The target is a DUF2141 domain-containing protein from Sphingomonadaceae.

Target sequence: MIPLALVAITALHAVPQRDLGKAEGACRPSETGPAFMVQVDGLKDRSGLLKLEVYPSTDADFLDDDTHLVEKGLVFRRVEVSPAMTGPVRICVRVPSPGRYAISLLHDRNGDHRFNISIDGIGFASNPKLGWSKPKASNSSAIATSGITPTVIVINYRHGLSMRPDRP

Starting nanobody, numbered sequentially along its chain: QVQLVESGGGLVQAGGSLRLSCAASGFKHSIFAMAWYRQAPGKEREWVAAIHFNGSDTKYADSVKGRFTISRDNAKNTVYLQMNSLKPEDTAVYYCYVFTLRDYWGQGTQVTVSA

In silico complex, binder last:
Amino acid sequence: MIPLALVAITALHAVPQRDLGKAEGACRPSETGPAFMVQVDGLKDRSGLLKLEVYPSTDADFLDDDTHLVEKGLVFRRVEVSPAMTGPVRICVRVPSPGRYAISLLHDRNGDHRFNISIDGIGFASNPKLGWSKPKASNSSAIATSGITPTVIVINYRHGLSMRPDRP
Amino acid sequence: QVQLVESGGGLVQAGGSLRLSCAASGFKHSIFAMAWYRQAPGKEREWVAAIHFNGSDTKYADSVKGRFTISRDNAKNTVYLQMNSLKPEDTAVYYCYVFTLRDYWGQGTQVTVSA
């Protein structure tokens, strides 16, 4: 009989950093929750990948290193998908319990798994106005129920010297 | 791993000048902005100056406009704060700040302006 500690250690070593939070975040067929259904608005195009990430709703943990969050036993979820070529774009992500979570969404338009401010897009739950510093977790969060919670994230892209939506 | 290393602080007489540097390394994502903040004893940390990722658009707190200049050396990934016409009220620990997708802070460098 393999002890639970050995199984957990083996599973962590087998998961690439890029895939951290994906198994936990993947919605099931006929998902009942707790989960967010994120509608993605304002896409510049349907190229590349969308990367949705869920964090604890505190400034210390929001957008922190995924390995650090997982090692501390804090919530971290990731869903990475190609945008649908037509129609609405929606991303389902599971969360561990009802509550407040910070959410980021990256439009990685060339699929290189890096944020390039010149070509990529970024959005956050509650759609805060983006400035020259990290948005606060309280302004980048949504509240999950026990069911499926709909929410809308509008993607921001570079416009000259600022990041904002392509259309108001 | 990300590192921010500030230098250039020290003691200077009022009316003098100092140039602060912050060498940044280990970033894999684009930097949105770099900035300087300062914190005097018993006060909250306050924003001083910022420079946009394009290297040319800058912003300054009203208290330092015309006296301080923020600049960036793209080849060295280093941000500078040229501080001229220093006043005793500029005495503080100055912190380098980098925003990429996370907040990154330096450890601070002390600036002391004697009357």
């Amino acid at each position: 009989m393999i002890p639970l500690a050995l199984v957990a250690i083996t599973a962590l070593h087998a998961v690439p950093q890029r895939d951290l939070g994906k198994a936990e975040g993947a919605c099931r067929p006929s998902e009942t929750g707790p989960a967010f259904m994120v509608q993605v608005d304002g896409l510049k195009d349907r190229s590349g990948l969308l990367k949705l990430e869920v964090y604890p709703s505190t400034d210390a943990d929001f957008l922190d290193d995924d390995t650090h969050l997982v090692e501390k036993g804090l919530v971290f979820r990731r869903v990475e998908v190609s945008p649908a070529m037509t129609g609405p774009v929606r991303i389902c992500v599971r969360v561990p319990s009802p509550g407040r979570y910070a959410i980021s969404l990256l439009h990685d338009r060339n699929g290189d798994h890096r944020f390039n401010i010149s070509i990529d897009g970024i959005g956050f739950a509650s759609n805060p106005k983006l400035g020259w510093s990290k948005p606060k977790a309280s302004n980048s969060s949504a509240i999950a129920t026990s069911g499926i919670t709909p929410t809308v994230i509008v993607i921001n892209y570079r416009h000259g010297l600022s990041m904002r939506p392509d259309r108001p | 791993q990300v590192q921010l290393v500030e230098s250039g602080g020290g003691l200077v007489q009022a009316g003098g000048s100092l140039r602060l540097s912050c060498a940044a390394s280990g970033f894999k994502h684009s930097i949105f902005a770099m900035a300087w903040y300062r914190q005097a004893p018993g006060k909250e940390r306050e924003w001083v100056a910022a420079i946009h990722f394009n290297g040319s658009d800058t912003k300054y707190a009203d208290s330092v406009k015309g006296r301080f200049t923020i600049s960036r050396d793209n080849a060295k990934n280093t941000v500078y704060l040229q501080m001229n016409s220093l006043k005793p009220e500029d005495t503080a620990v100055y912190y380098c700040y980098v925003f990429t997708l996370r907040d990154y802070w330096g450890q601070g460098t002390q600036v002391t302006v004697s009357a």

Every structure and outcome here comes from computer prediction, with no laboratory measurement behind it.

Q: The starting nanobody is our baseline, and it cannot be placed reliably on the target, so its residues have no known partners. Is the p.His52Val variant, changed in CDR2, predicted to bind more strongly?

A: No, it appears to bind more weakly. Valine gives up histidine's hydrogen-bonding ring, but with the pose still uncertain, no contact explains the drop.

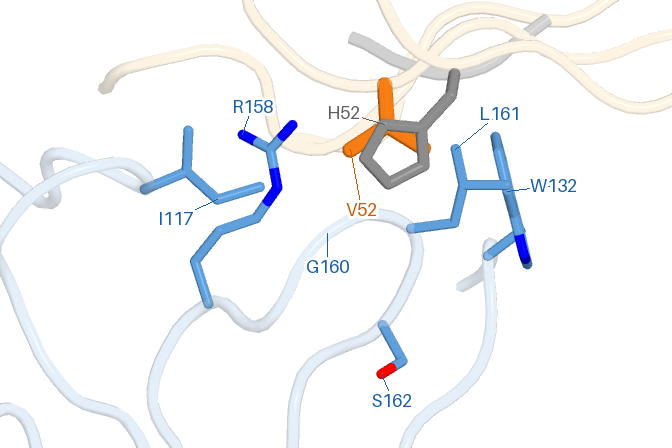
The p.His52Val swap near target Trp132 and Leu161, with the old side chain gray, the new one orange and target residues blue. Throughout, dashed lines are the polar contacts of just the one model drawn; the text counts only contacts that most of the models share.

Q: Tell me whether p.Lys28Ile, p.Ser30Arg and p.Ala33Val in CDR1, with p.Arg102Thr in CDR3, leave predicted binding better or worse than the baseline.

A: Worse. No dependable pose emerges, and the blame cannot be divided among the swaps.

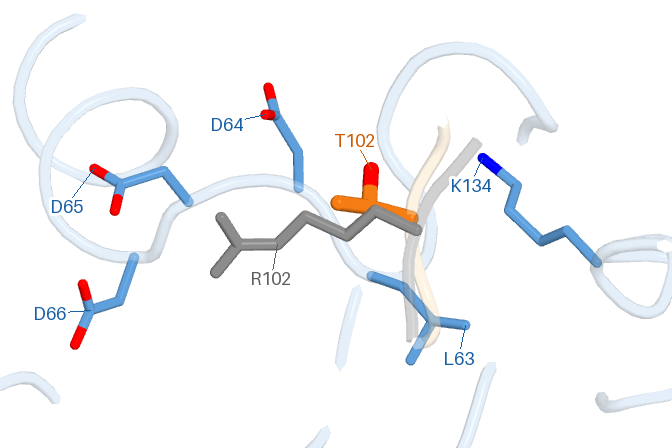
The p.Arg102Thr swap with target Leu63, Asp64 and Asp65.

Q: Say we engineer p.His52Gln into the baseline. Gain, loss, or no real change in predicted binding?

A: No real change, and placement remains unclear. Glutamine can hydrogen-bond as histidine does, which may be why it is tolerated where valine is not.

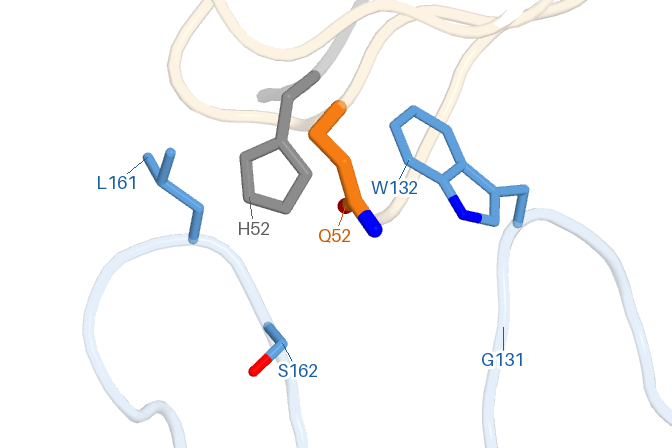
The p.His52Gln swap with target Gly131, Trp132 and Leu161.

Q: Is a variant combining p.Ser30Ala, p.Asn54Ser, p.Asp57Gln and p.Phe99Ser, spread over all three CDRs, predicted to bind more strongly?

A: No, it appears weaker and still has no settled position. The set removes an aromatic ring and a negative charge, among other things, but no single cause stands out.

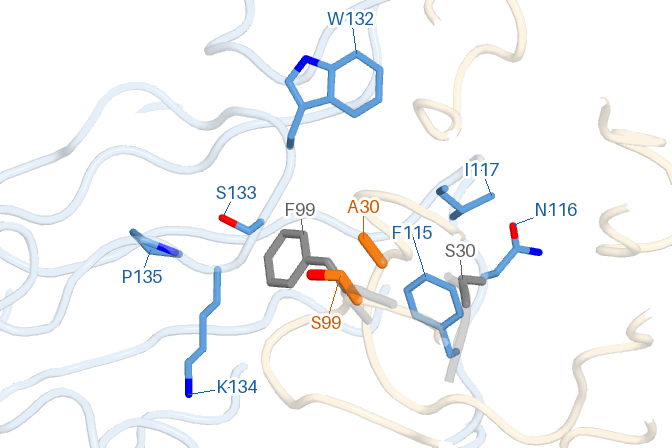
The p.Phe99Ser and p.Ser30Ala swaps with target Phe115 to Ile117 and Trp132 to Pro135.

Q: Do p.His52Tyr, p.Asn54Tyr and p.Asp57Asn in CDR2, plus p.Phe99Val in CDR3, make predicted binding better or worse?

A: Worse. Tyrosines are common at antibody interfaces, yet this combination yields no trustworthy pose, and its swaps cannot be judged separately.

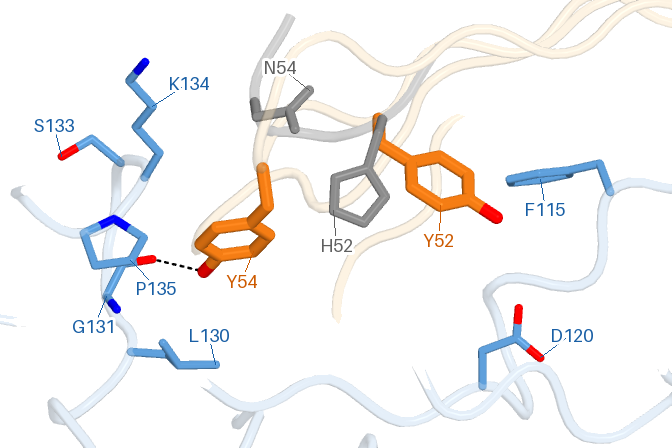
The p.His52Tyr and p.Asn54Tyr swaps, with the old binder laid onto the new pose and target Phe115, Leu130 and Lys134 among the residues drawn.

Q: Say we reverse a CDR2 charge with p.Asp57Lys. Gain, loss, or no real change?

A: No real change is predicted. The binder remains unplaced, and shows no clear preference for either charge here.

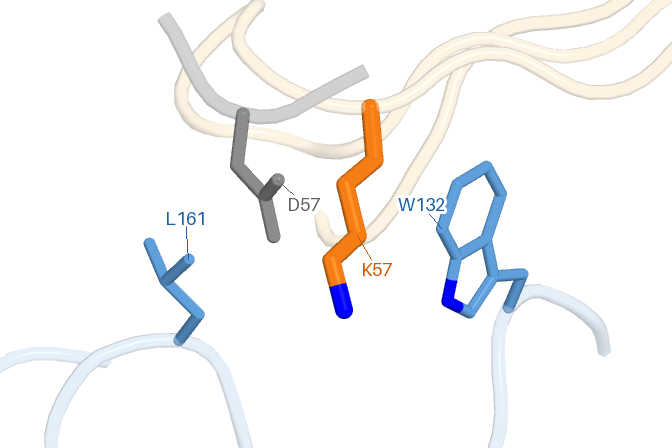
The p.Asp57Lys swap with target Trp132 and Leu161.

Q: Is the p.Ala50Ile variant, with more bulk at the start of CDR2, predicted to bind more strongly?

A: No, it appears comparable. The extra hydrophobic surface does not settle the pose.

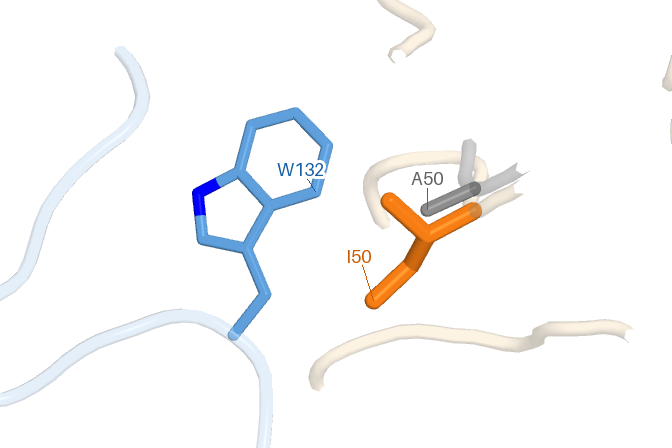
The p.Ala50Ile swap with target Trp132.

Q: Tell me whether p.Ser30Tyr, in CDR1, leaves modelled binding better or worse.

A: Worse. There are no reliable contacts to consult, though a large ring may fit poorly where a small serine sits.

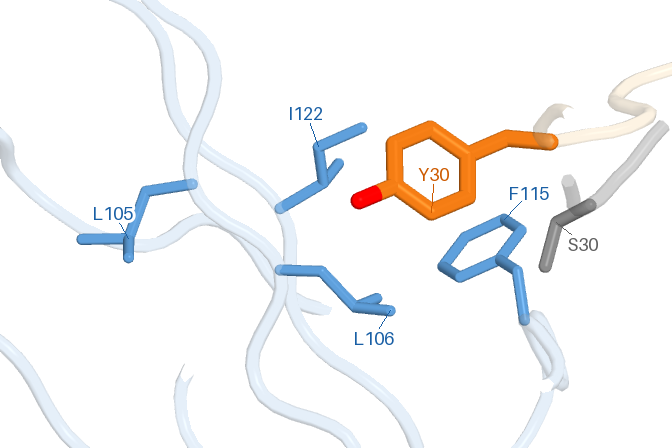
The p.Ser30Tyr swap, with the old binder laid onto the new pose and target Leu105, Leu106, Phe115 and Ile122 drawn.

Q: Suppose we add a positive charge to CDR2 with p.Asn54Arg. Gain, loss, or no real change?

A: No real change in predicted binding. The pose stays unresolved, and the baseline is still the starting sequence.

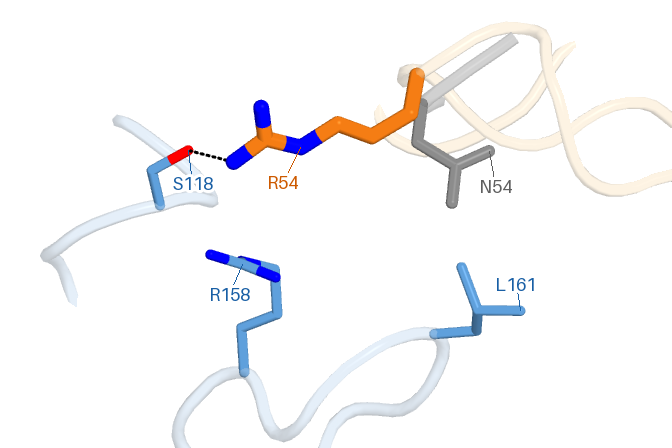
The p.Asn54Arg swap with target Ser118, Arg158 and Leu161.

Q: Binder Phe32, in CDR1, likewise has no established partner. Is the p.Phe32Ile variant predicted to bind more strongly?

A: Yes, it appears stronger, and it becomes the baseline. The nanobody now takes a well-defined position, with Ile32 against target Phe115 and Ile117. A compact, branched side chain probably fits this hydrophobic patch better than a broad ring.

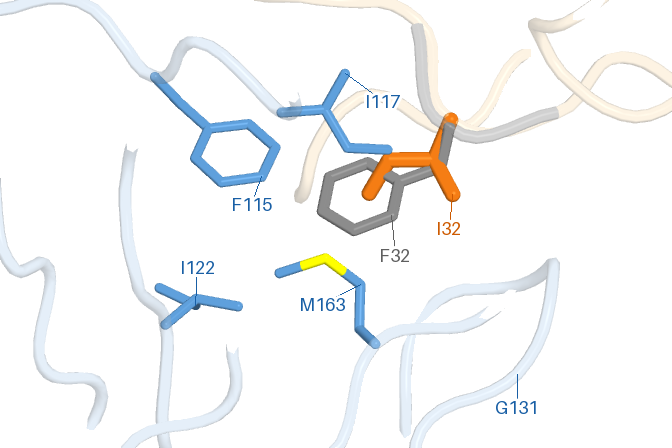
The p.Phe32Ile swap with target Phe115, Ile117 and Ile122.

Q: In this baseline, binder His52 rests against target Trp132 and Leu161 and hydrogen-bonds to the Leu161 backbone. Does p.His52Arg leave predicted binding better or worse?

A: Neither; it looks about equal, so the baseline stands. Arg52 keeps Trp132 but loses Leu161, and binder Ile32 slips off target Ile117. The contacts do not show why these losses cost so little.

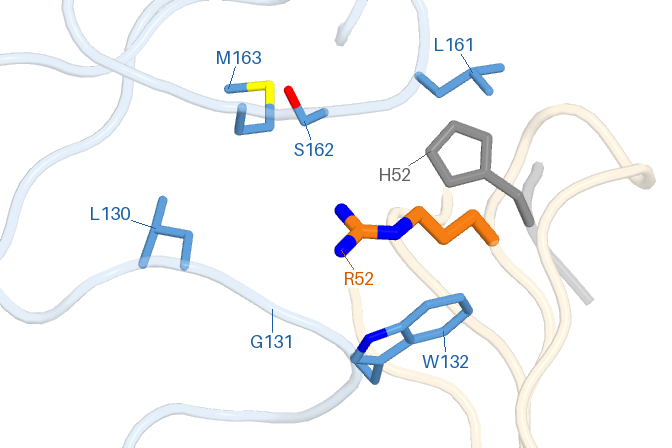
The p.His52Arg swap with target Gly131, Trp132 and Leu161.

Q: Binder Tyr97, at the base of CDR3, touches target Ser133 and hydrogen-bonds to the backbone of Lys134. Say we engineer p.Tyr97Phe. Gain, loss, or no real change?

A: A predicted loss, and the pose becomes unreliable again. Only a hydroxyl has been removed, which suggests that its bond to the target backbone anchors the complex.

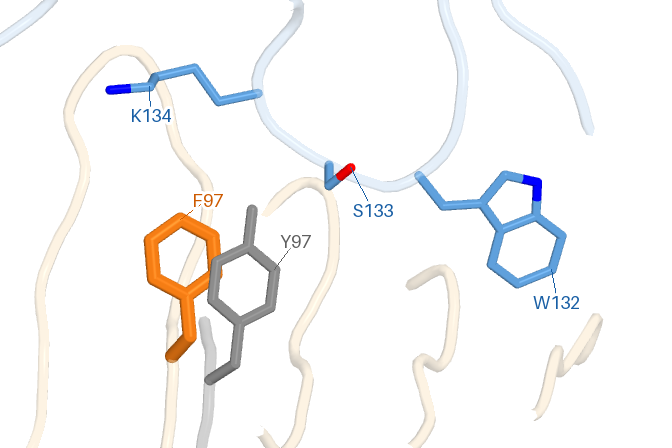
The p.Tyr97Phe swap with target Trp132, Ser133 and Lys134.

Q: This round combines p.His29Asn, p.Ser30Asp, p.His52Arg and p.Thr100Ser. In CDR1, His29 touches target Arg114 and Phe115 and hydrogen-bonds to the Phe115 backbone. Binder Ser30 lies along target Phe115, Asn116 and Ile117, bonding to the backbones of Phe115 and Ile117. Binder His52 holds target Trp132 and Leu161, while Thr100 in CDR3 has no stable partner. Is the variant predicted to bind more strongly?

A: Yes, it appears stronger, and all these swaps enter the baseline. Asn29 keeps the Phe115 contact and bond, though it and binder Lys28 no longer lean on target Arg114. Asp30 retains serine's contacts except the side-chain bond to Phe115. Arg52 meets target Trp132 and Ser162 and bonds to the Leu161 backbone, binder Phe53 gains Leu161, and Ser100 remains without a partner. These shifts do not clearly explain the gain, and no one swap earns the credit; p.His52Arg alone makes little difference.

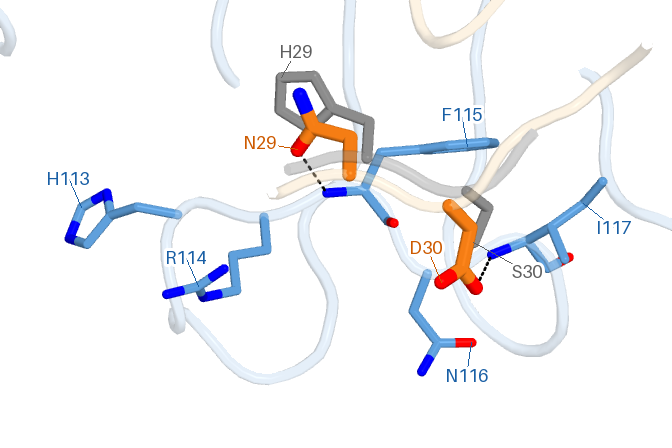
The p.Ser30Asp and p.His29Asn swaps with target Arg114, Phe115, Asn116 and Ile117.

Q: Binder Phe99, in CDR3, lies against target Ser133, Lys134 and Pro135. Tell me whether p.Phe99Leu leaves predicted binding better or worse.

A: Better, and the swap is kept. Leu99 holds Ser133 and Lys134 but lets go of Pro135. Binder Ile32 and Ala33 also lose target Ile117 and Trp132, respectively. However, binder Arg102 forms a salt bridge with target Asp64, so a repositioning of CDR3 may outweigh the lost packing.

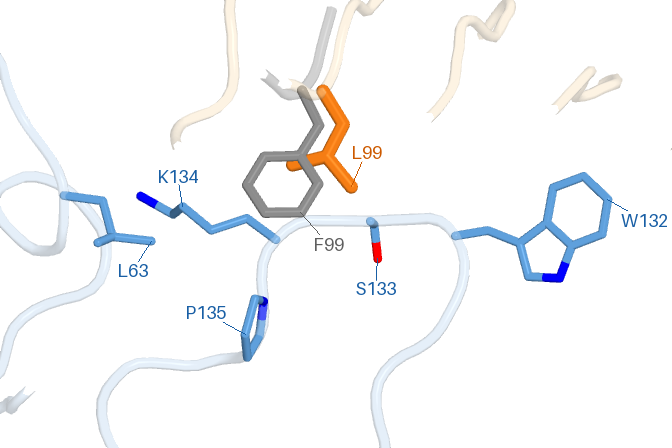
The p.Phe99Leu swap with target Ser133, Lys134 and Pro135.

Q: Binder Leu99 now touches target Ser133 and Lys134. Say we engineer p.Leu99Trp. Gain, loss, or no real change?

A: A predicted gain, giving a new baseline. Trp99 spans target Trp132, Ser133, Lys134 and Pro135. Binder Ile32 regains Ile117 and Ala33 regains Trp132, although binder Leu101 leaves target Leu106. The broad indole probably covers this loop more fully. Size alone is not the rule, since leucine outperforms the larger phenylalanine.

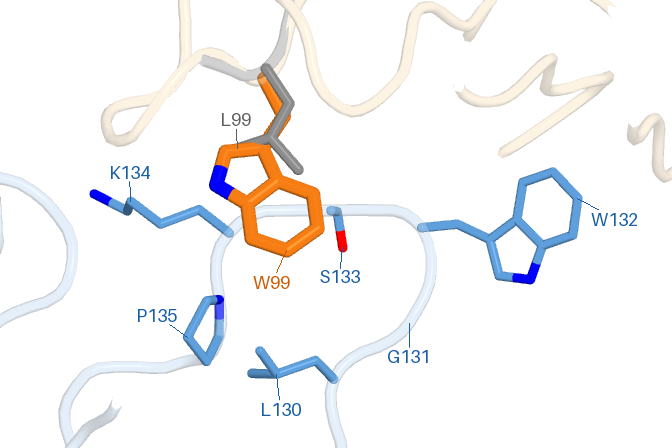
The p.Leu99Trp swap with target Trp132, Ser133, Lys134 and Pro135.

Q: Binder Asp30 lies along target Phe115 to Ile117, pairing backbone to backbone with Phe115 and hydrogen-bonding to the Ile117 backbone. Is the reversion p.Asp30Ser predicted to bind more strongly?

A: No, it appears comparable, so Asp30 stays. Serine keeps those contacts and adds a bond to the Phe115 backbone, while binder Lys28 loses its backbone bond to target Arg114. A small polar side chain seems sufficient here, with or without a charge.

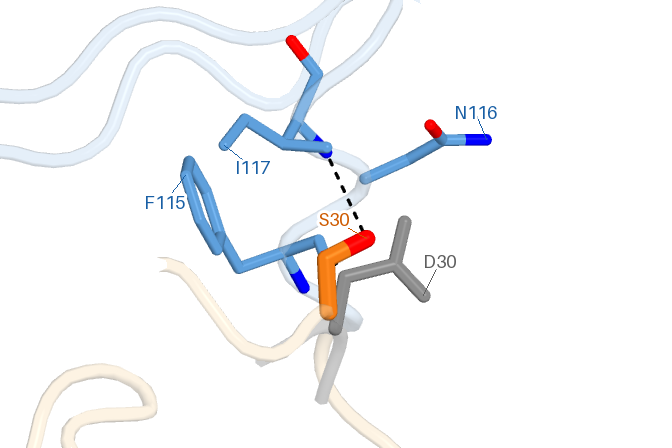
The p.Asp30Ser swap with target Phe115, Asn116 and Ile117.

The best design overall carries p.His29Asn, p.Ser30Asp, p.Phe32Ile, p.His52Arg, p.Phe99Trp and p.Thr100Ser. It has a confidently modelled interface and is predicted to bind far better than the start.

Final sequence: QVQLVESGGGLVQAGGSLRLSCAASGFKNDIIAMAWYRQAPGKEREWVAAIRFNGSDTKYADSVKGRFTISRDNAKNTVYLQMNSLKPEDTAVYYCYVWSLRDYWGQGTQVTVSA

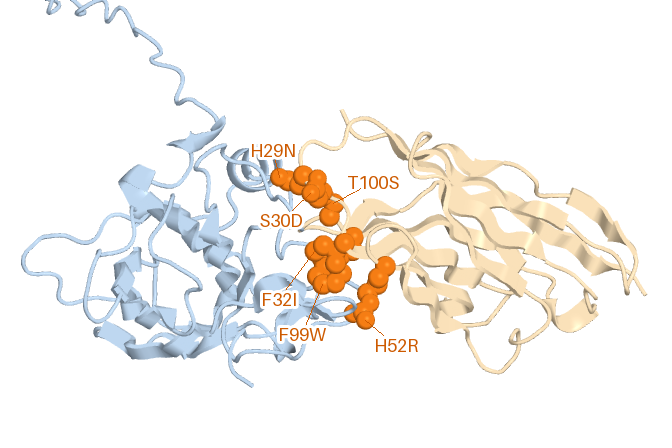
The whole final complex, with the target pale blue, the binder pale orange and side chains that differ from the start as orange spheres.

The predictions favor a binder that combines hydrophobic packing with hydrogen bonds to the backbone of the target's loops. Along target Arg114 to Ile117, binder residues 28 to 30 supply those bonds, with serine or aspartate suiting position 30. Beside them, a branched hydrophobic residue at 32 meets target Phe115 and Ile117.

Along target Trp132 to Pro135, the favored binder residues are tyrosine at 97, for its hydroxyl, and tryptophan at 99, for its coverage. Binder Ala33, Ala50, Arg52, Asp57 and Lys59 also gather around Trp132, and position 52 accepts polar histidine, glutamine or arginine. Binder Phe53 reaches target Ile117, Arg158 and Leu161 to Met163, while binder Arg102 and Asp103 form salt bridges with target Asp64 and Lys134, though none of these is tested alone.

The predictions argue against phenylalanine at binder positions 32, 97 and 99. They also disfavor tyrosine at 30 and valine at 52, although that evidence comes from designs whose pose is uncertain.